Engineer: The target is a MarR family winged helix-turn-helix transcriptional regulator from Massilicoli timonensis.

Target sequence: MDKLALHTLLFRITQLQKAHLRPRMRSCDLTQGQPKVLHYLAKHAPCRQIEIARSCNIEAATASKLLDNMEAKGLICREAVPSDKRAVAVVMSEQGKQAFMKWQSRYREVEQIACRGFDESEKALLWNLLERVYENLQEAAVEEDAHA

Starting minibinder: GLEELQELVEELIEYILELIEKLAPDGDQEEILKFFKELTKEYKEYYDKNPPNENTVFDFIMELMDFADDIGAPLSEDDVEELKEMFKEVLKQ

Predicted starting complex, target first:
């Protein structure tokens, strides 16, 4: 039987999705990592750089360079915090908000490609099954930490 | 600078190729290698039209790191520390 192992199938799906997303990301003037920062800022700005680094699971130096690039492109602004002049807050610029909205639209295009031909019942089942897989793997990781 | 970032790209590419060679679960090594080659080809084609600079080489490093993470094979502790120091030095300029 030529059925792919689940691990292999998930990896191939991820790589194909990313291949479709990369040119769309460039069309929004965004590069790897930048959409994740904008998403975090949409929910949590104003916030500090260290919080962004933690959320994105990246080193402080990497986060600093990523934000420098985004600021140079006009996607974010760095502002002094009134209550602590040594602290810098990061916020999304108006250009950043527009880029993020455009990215969300382009991301949905790739979802439509991946789900082409599915009716609403099939999509609901797919989402449900994927959520259950996610929850099972997440729960197993917590149990392993509890027994360590 | 740019030259240090380009050296890091070369080291990351070599490291990922070694990981792919050693981590080939259920015979999927060829397909993983195919995706990696397409990623690197995409950037080579970009650089053929756009001379590399610090920003675009940084973007490529981010993609390489993301690919390494996806194949579930973190860099060894020694390799990670060496690359982190190299990366930190380059980012300080």
């Amino acid at each position: 039987m030529d059925k792919l192992a689940l691990h292999t199938l998930l990896f191939r799906i991820t790589q194909l999705q990313k291949a479709h997303l990369r040119p769309r990301m460039r069309s929004c003037d965004l590069t790897q990592g930048q959409p994740k920062v904008l998403h975090y800022l949409a929910k949590h700005a104003p916030c500090r750089q260290i919080e962004i680094a933690r959320s994105c699971n990246i080193e402080a130096a990497t986060a600093s360079k990523l934000l420098d690039n985004m600021e140079a492109k006009g996607l974010i602004c760095r502002e002094a915090v009134p209550s602590d002049k040594r602290a810098v807050a990061v916020v999304m610029s108006e250009q950043g908000k527009q880029a993020f909205m455009k990215w969300q639209s382009r991301y949905r295009e790739v979802e439509q490609i991946a789900c082409r031909g599915f009716d609403e019942s099939e999509k609901a089942l797919l989402w449900n099954l994927l959520e259950r897989v996610y929850e099972n793997l997440q729960e197993a990781a917590v149990e392993e930490d509890a027994h360590a | 600078g740019l030259e240090e970032l380009q050296e890091l790209v070369e080291e990351l590419i070599e490291y990922i190729l070694e990981l792919i060679e050693k981590l080939a679960p259920d015979g999927d090594q060829e397909e993983i290698l195919k995706f990696f080659k397409e990623l690197t080809k995409e950037y080579k084609e970009y650089y053929d039209k756009n001379p590399p600079n610090e920003n675009t080489v940084f973007d490529f490093i981010m993609e390489l790191m993301d690919f390494a993470d996806d194949i579930g094979a973190p860099l060894s502790e020694d390799d990670v520390e060496e690359l982190k120091e190299m990366f930190k030095e380059v980012l300080k300029q």

Analyst: All structures and binding outcomes here are computed, with no experiment behind them.

Engineer: What does the first trial, L39D/F58E in the binder, do?

Analyst: Predicted binding is far weaker, so the starting design stays the parent. L39 on helix 2 lay against target R22, and F58 on helix 3 against target T62, K65 and L66. The variant cannot be placed reliably. Putting charges at these nonpolar contacts may be costly, but the changes can't be judged separately.

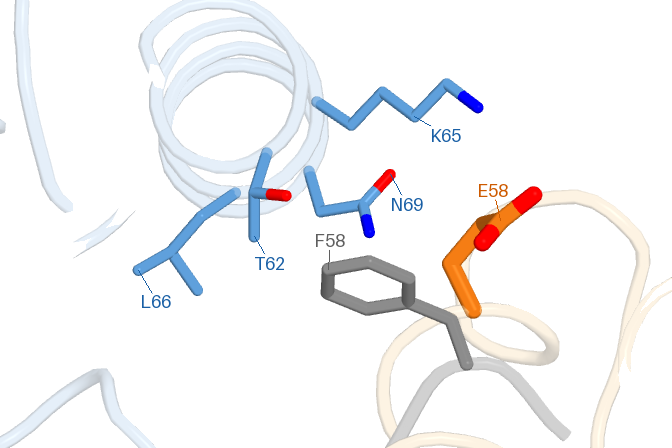
F58E near target T62, K65, L66 and N69, with the old side chain gray, the new one orange and target residues blue. Each close-up shows one of several predicted models, with close polar atoms joined by dashes; the discussion ignores those that don't recur across predictions.

Engineer: And D59A, on helix 3?

Analyst: Predicted binding strengthens, making this the parent. Alanine gives up aspartate's hydrogen bond to target T31 but still touches it, perhaps sparing the cost of burying a charge. Elsewhere, binder Y46 meets target R26, and binder E54 forms a salt bridge with target K65.

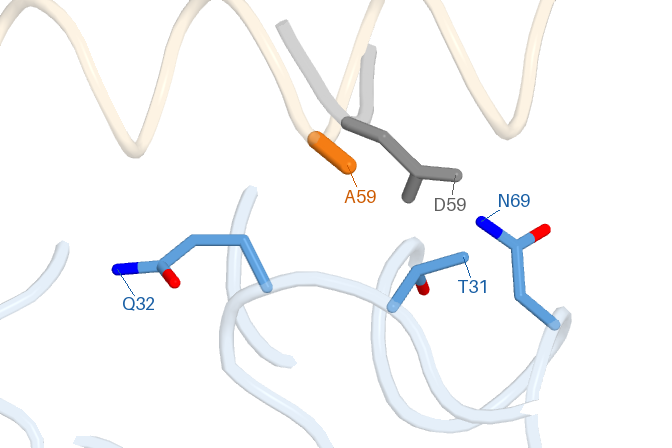
D59A with target T31, Q32 and N69.

Engineer: What about Y43L/N55K?

Analyst: The pair is dropped, with much weaker predicted binding. Y43 on helix 2 only grazed target R22, while N55 on helix 3 hydrogen-bonded to target N69. No dependable pose emerges. Lysine might be repelled by nearby target K65, though Y43L could also contribute.

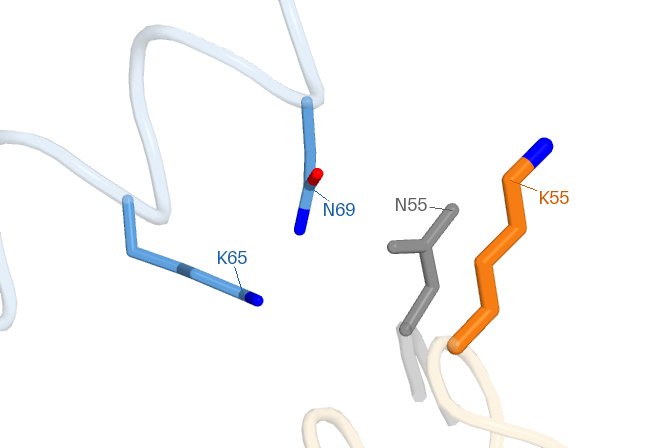
N55K with target K65 and N69.

Engineer: How does E31D/E38Q/M62L fare?

Analyst: Predicted binding is about the same, so the parent stays. On helix 2, D31 adds a salt bridge to the existing contact with target R12, and neither residue at 38 steadily touches the target. On helix 3, L62 keeps target Q32 but loses L66. Binder E42 also loses its bridge to target R26. Gains and losses may cancel.

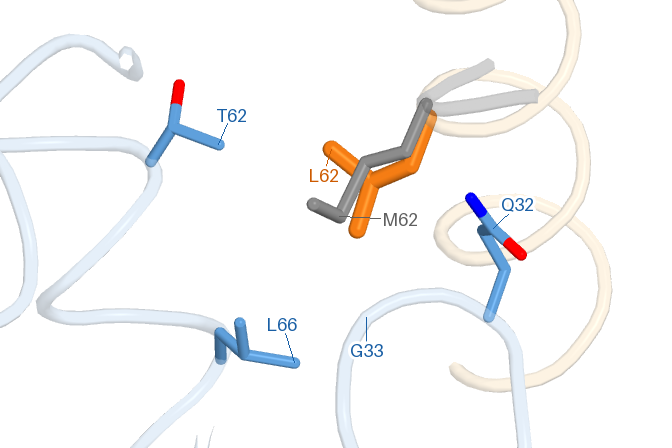
M62L with target Q32, G33, T62 and L66.

Engineer: What happens with Y46F, on helix 2?

Analyst: It weakens predicted binding and is discarded. Both rings rest against target R26, so the contacts don't explain the loss. Tyrosine's hydroxyl may suit this polar setting.

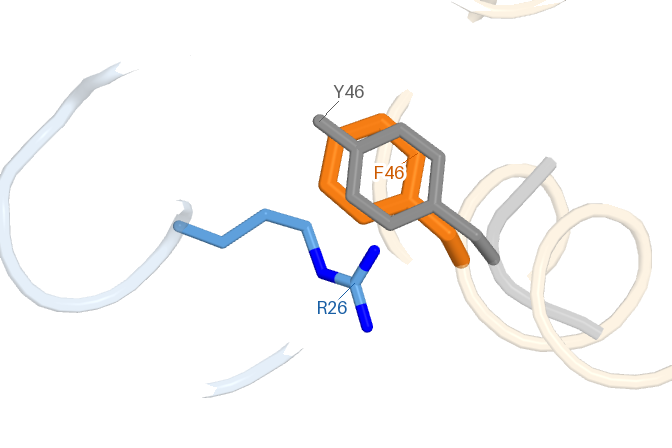
Y46F with target R26.

Engineer: And F58I?

Analyst: Predicted binding is weaker, so F58 stays. The ring reached target T62, K65 and L66, whereas isoleucine touches only K65. Its branching near the backbone may fit this helical site poorly.

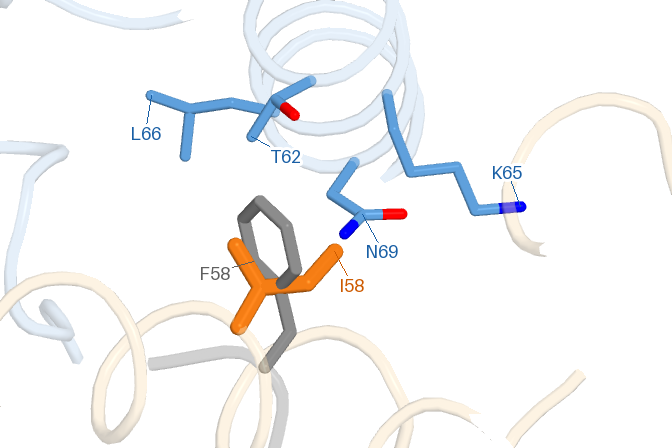
F58I with target T62, K65, L66 and N69.

Engineer: What does N55E do?

Analyst: It gives stronger predicted binding and becomes the parent. Asparagine's hydrogen bond to target N69 gives way to bonds with target T31 and Q34, plus a salt bridge to K73. An acid seems well matched to these donors and the positive charge.

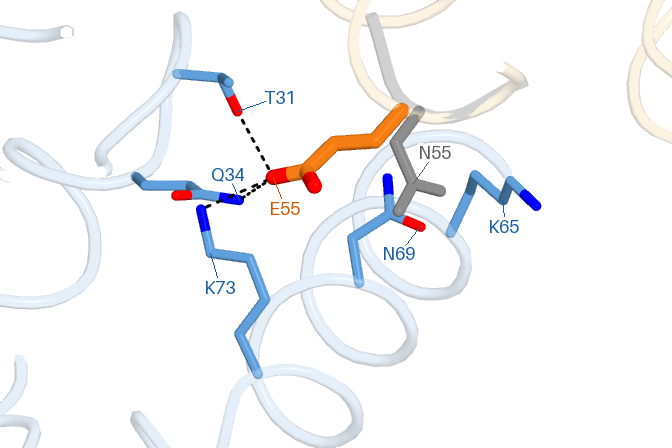
N55E with target T31, Q34, K65, N69 and K73.

Engineer: And E42N, on helix 2?

Analyst: Predicted binding is stronger, and the change is kept. Glutamate formed salt bridges with target R22 and R26, while asparagine just hydrogen-bonds to R26. Binder A59 gains contact with target Q32, and binder L39 leaves R22. These contacts don't readily explain the improvement.

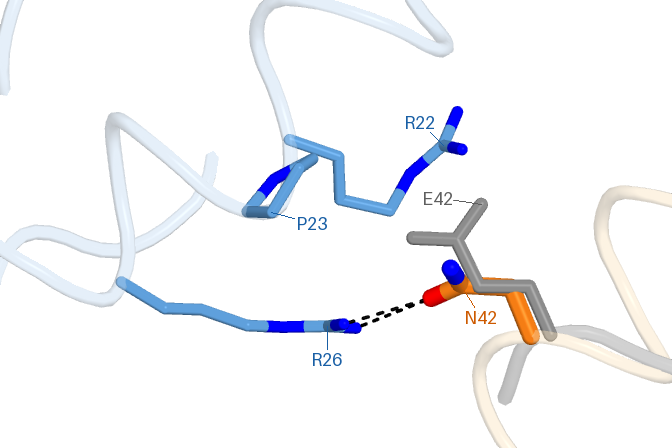
E42N with target R22, P23 and R26.

Engineer: What comes of I32F/K84M?

Analyst: A new parent, with stronger predicted binding. On helix 2, F32 meets target F11 as isoleucine did, now ring against ring. On helix 4, position 84 trades a salt bridge with target E59 for packing against target A61 and T62. Binder E77 also ends up near that like-charged E59. Better nonpolar packing may outweigh this, but neither change can take the credit alone.

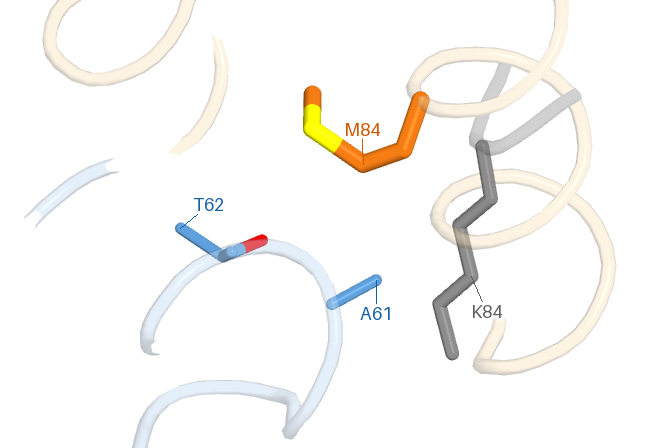
K84M with target A61 and T62, the old binder laid onto the new pose.

Engineer: How about Y46S/E77Q?

Analyst: Predicted binding weakens, so both are dropped. Q77 on helix 4 still touches target E59, without the repulsion, but serine loses tyrosine's contact with target R26. Losing the ring plausibly costs more than neutralizing the acid gains.

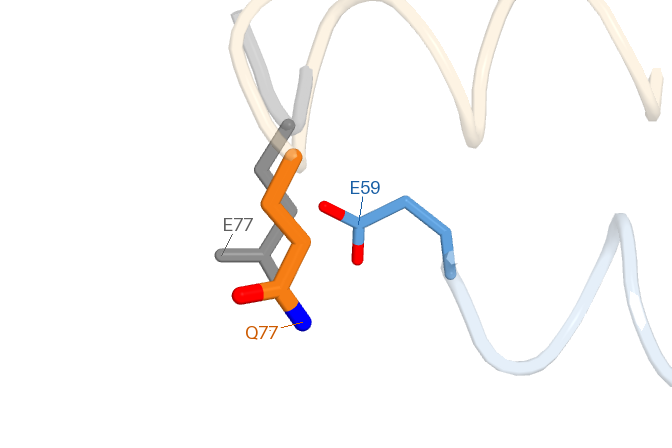
E77Q with target E59.

Engineer: And Y46E/A59F/E63R?

Analyst: Predicted binding is far weaker, and the parent stands. Previously, Y46 lay against target R26, A59 against target T31 and Q32, and E63 on helix 3 formed a salt bridge with target R22. The variant has no trustworthy placement. Ring loss, crowding at 59 and arginine facing arginine are all possible causes.

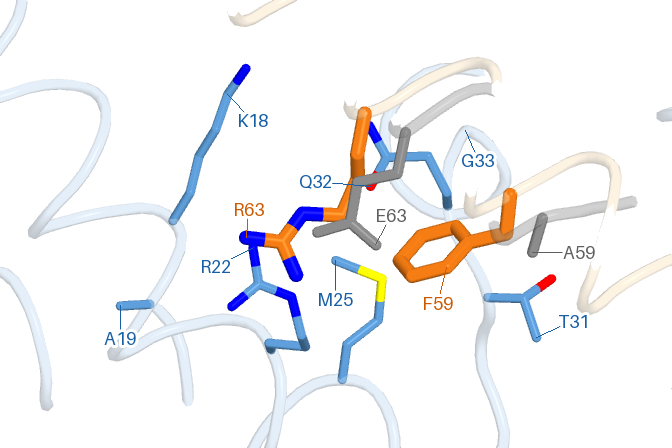
E63R and A59F with target K18, A19, R22, M25, T31, Q32 and G33, the variant laid onto the earlier design's pose.

Engineer: What does E55D do?

Analyst: Predicted binding is essentially unchanged, so E55 remains. Aspartate loses contact with target N69 but preserves the hydrogen bonds to T31 and Q34 and the bridge to K73. The acidic group seems to matter more than its reach.

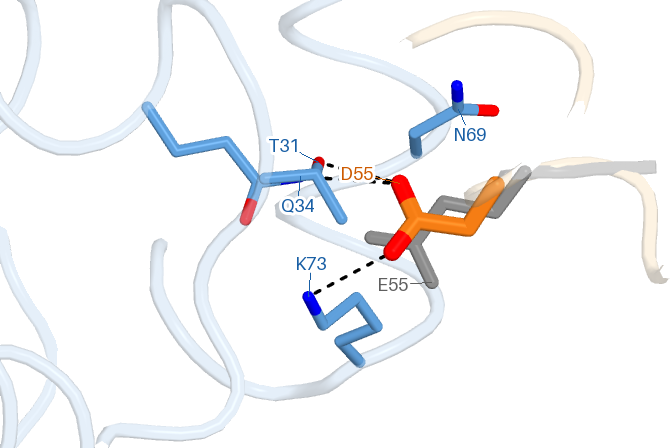
E55D with target T31, Q34, N69 and K73.

Engineer: What about E31D/F58L/D70E?

Analyst: Together they strengthen predicted binding and are carried forward. D31 keeps the bridge to target R12, and E70 on helix 3 keeps the hydrogen bond to target Q15 and the bridge to K18. Both lose contact with target F11. L58 retains target K65 but loses L66. Moving acids off F11 might help, but the contacts show no clear gain and no change is isolated.

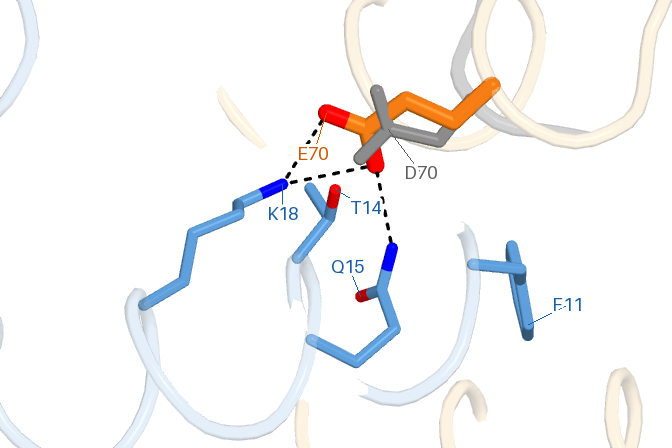
D70E with target F11, T14, Q15 and K18.

Engineer: And F32V?

Analyst: Weaker predicted binding rules it out. Valine still touches target F11, but probably covers less of it than the ring did. Binder V80 also loses contact with target E59.

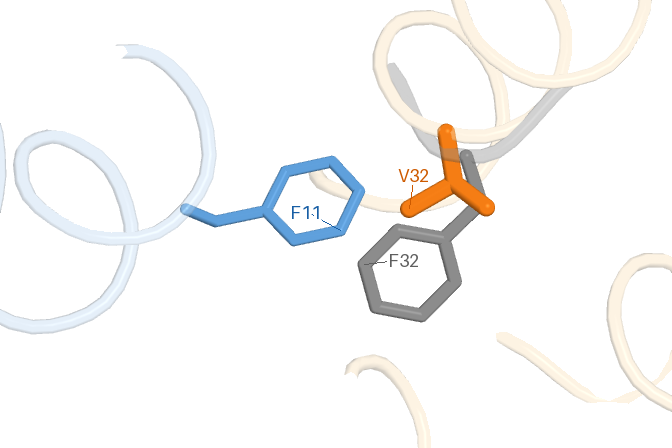
F32V with target F11.

Engineer: What does M62L do alone?

Analyst: It leaves predicted binding weaker, so methionine stays. Leucine holds target Q32 but loses T62 and L66, and binder E54 loses its bridge to target K65. Methionine's flexible reach seems useful. In the earlier combination, the other changes or the different parent may have masked this cost.

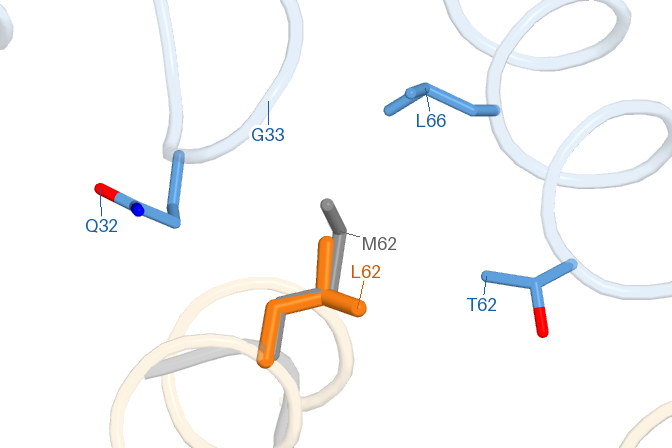
M62L with target Q32, G33, T62 and L66.

Engineer: And L58A?

Analyst: Predicted binding is much weaker, and the change is rejected. Leucine lay against target K65, and with alanine the pose becomes uncertain. This position probably needs nonpolar bulk of a suitable shape, since isoleucine also fell short.

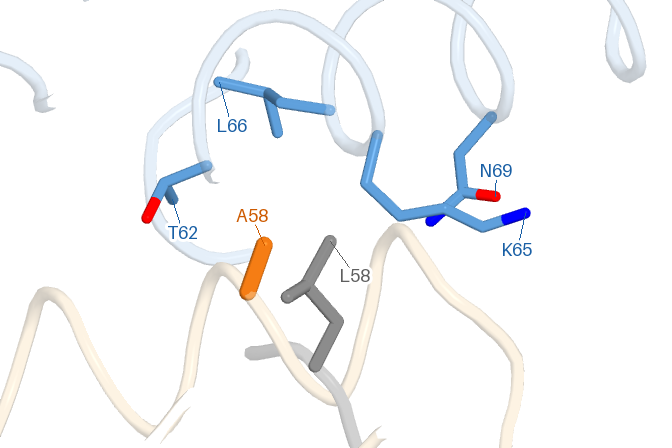
L58A with target T62, K65, L66 and N69, the variant laid onto the earlier design's pose.

Engineer: Which design is best overall?

Analyst: The one carrying E31D/I32F/E42N/N55E/F58L/D59A/D70E/K84M. Its predicted binding is far stronger than the starting design's, and its interface is modelled confidently.

Final sequence: GLEELQELVEELIEYILELIEKLAPDGDQEDFLKFFKELTKNYKEYYDKNPPNEETVLAFIMELMDFADEIGAPLSEDDVEELMEMFKEVLKQ

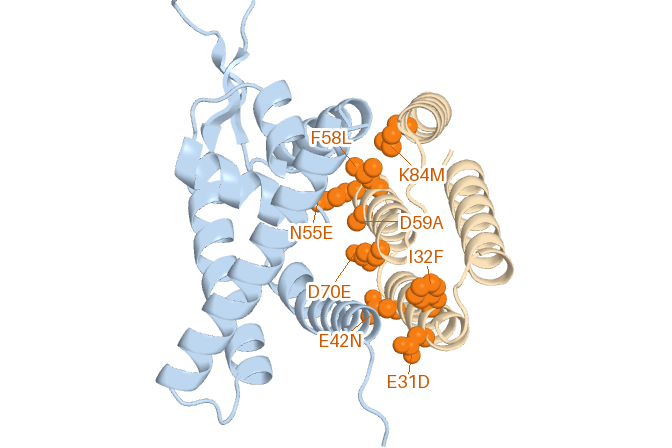
The final complex, with the target pale blue, the binder pale orange and side chains that differ from the start as orange spheres.

Engineer: What does this target want from a binder?

Analyst: The predictions favor nonpolar packing in two areas. Binder F32, F35, F67 and I71 gather around target F11. Binder L58, M62, M84 and F87 cover the target's stretch from A61 to L66, with leucine or phenylalanine suiting 58 and methionine suiting 62.

Around these, binder acids meet the target's positive charges: D31 with R12, E54 with K65, E or D at 55 with K73, E63 with R22, and E70 with K18. Yet an acid isn't always preferred. Alanine does better at 59, against target T31, as does asparagine at 42, which joins Y46 at target R26.

The predictions argue against valine at 32, phenylalanine at 46, leucine at 62, and isoleucine or alanine at 58. On less certain evidence from combined changes, they also discourage charge at 39 or 58, bulk at 59, losing the ring at 46, and positive side chains at 55 or 63.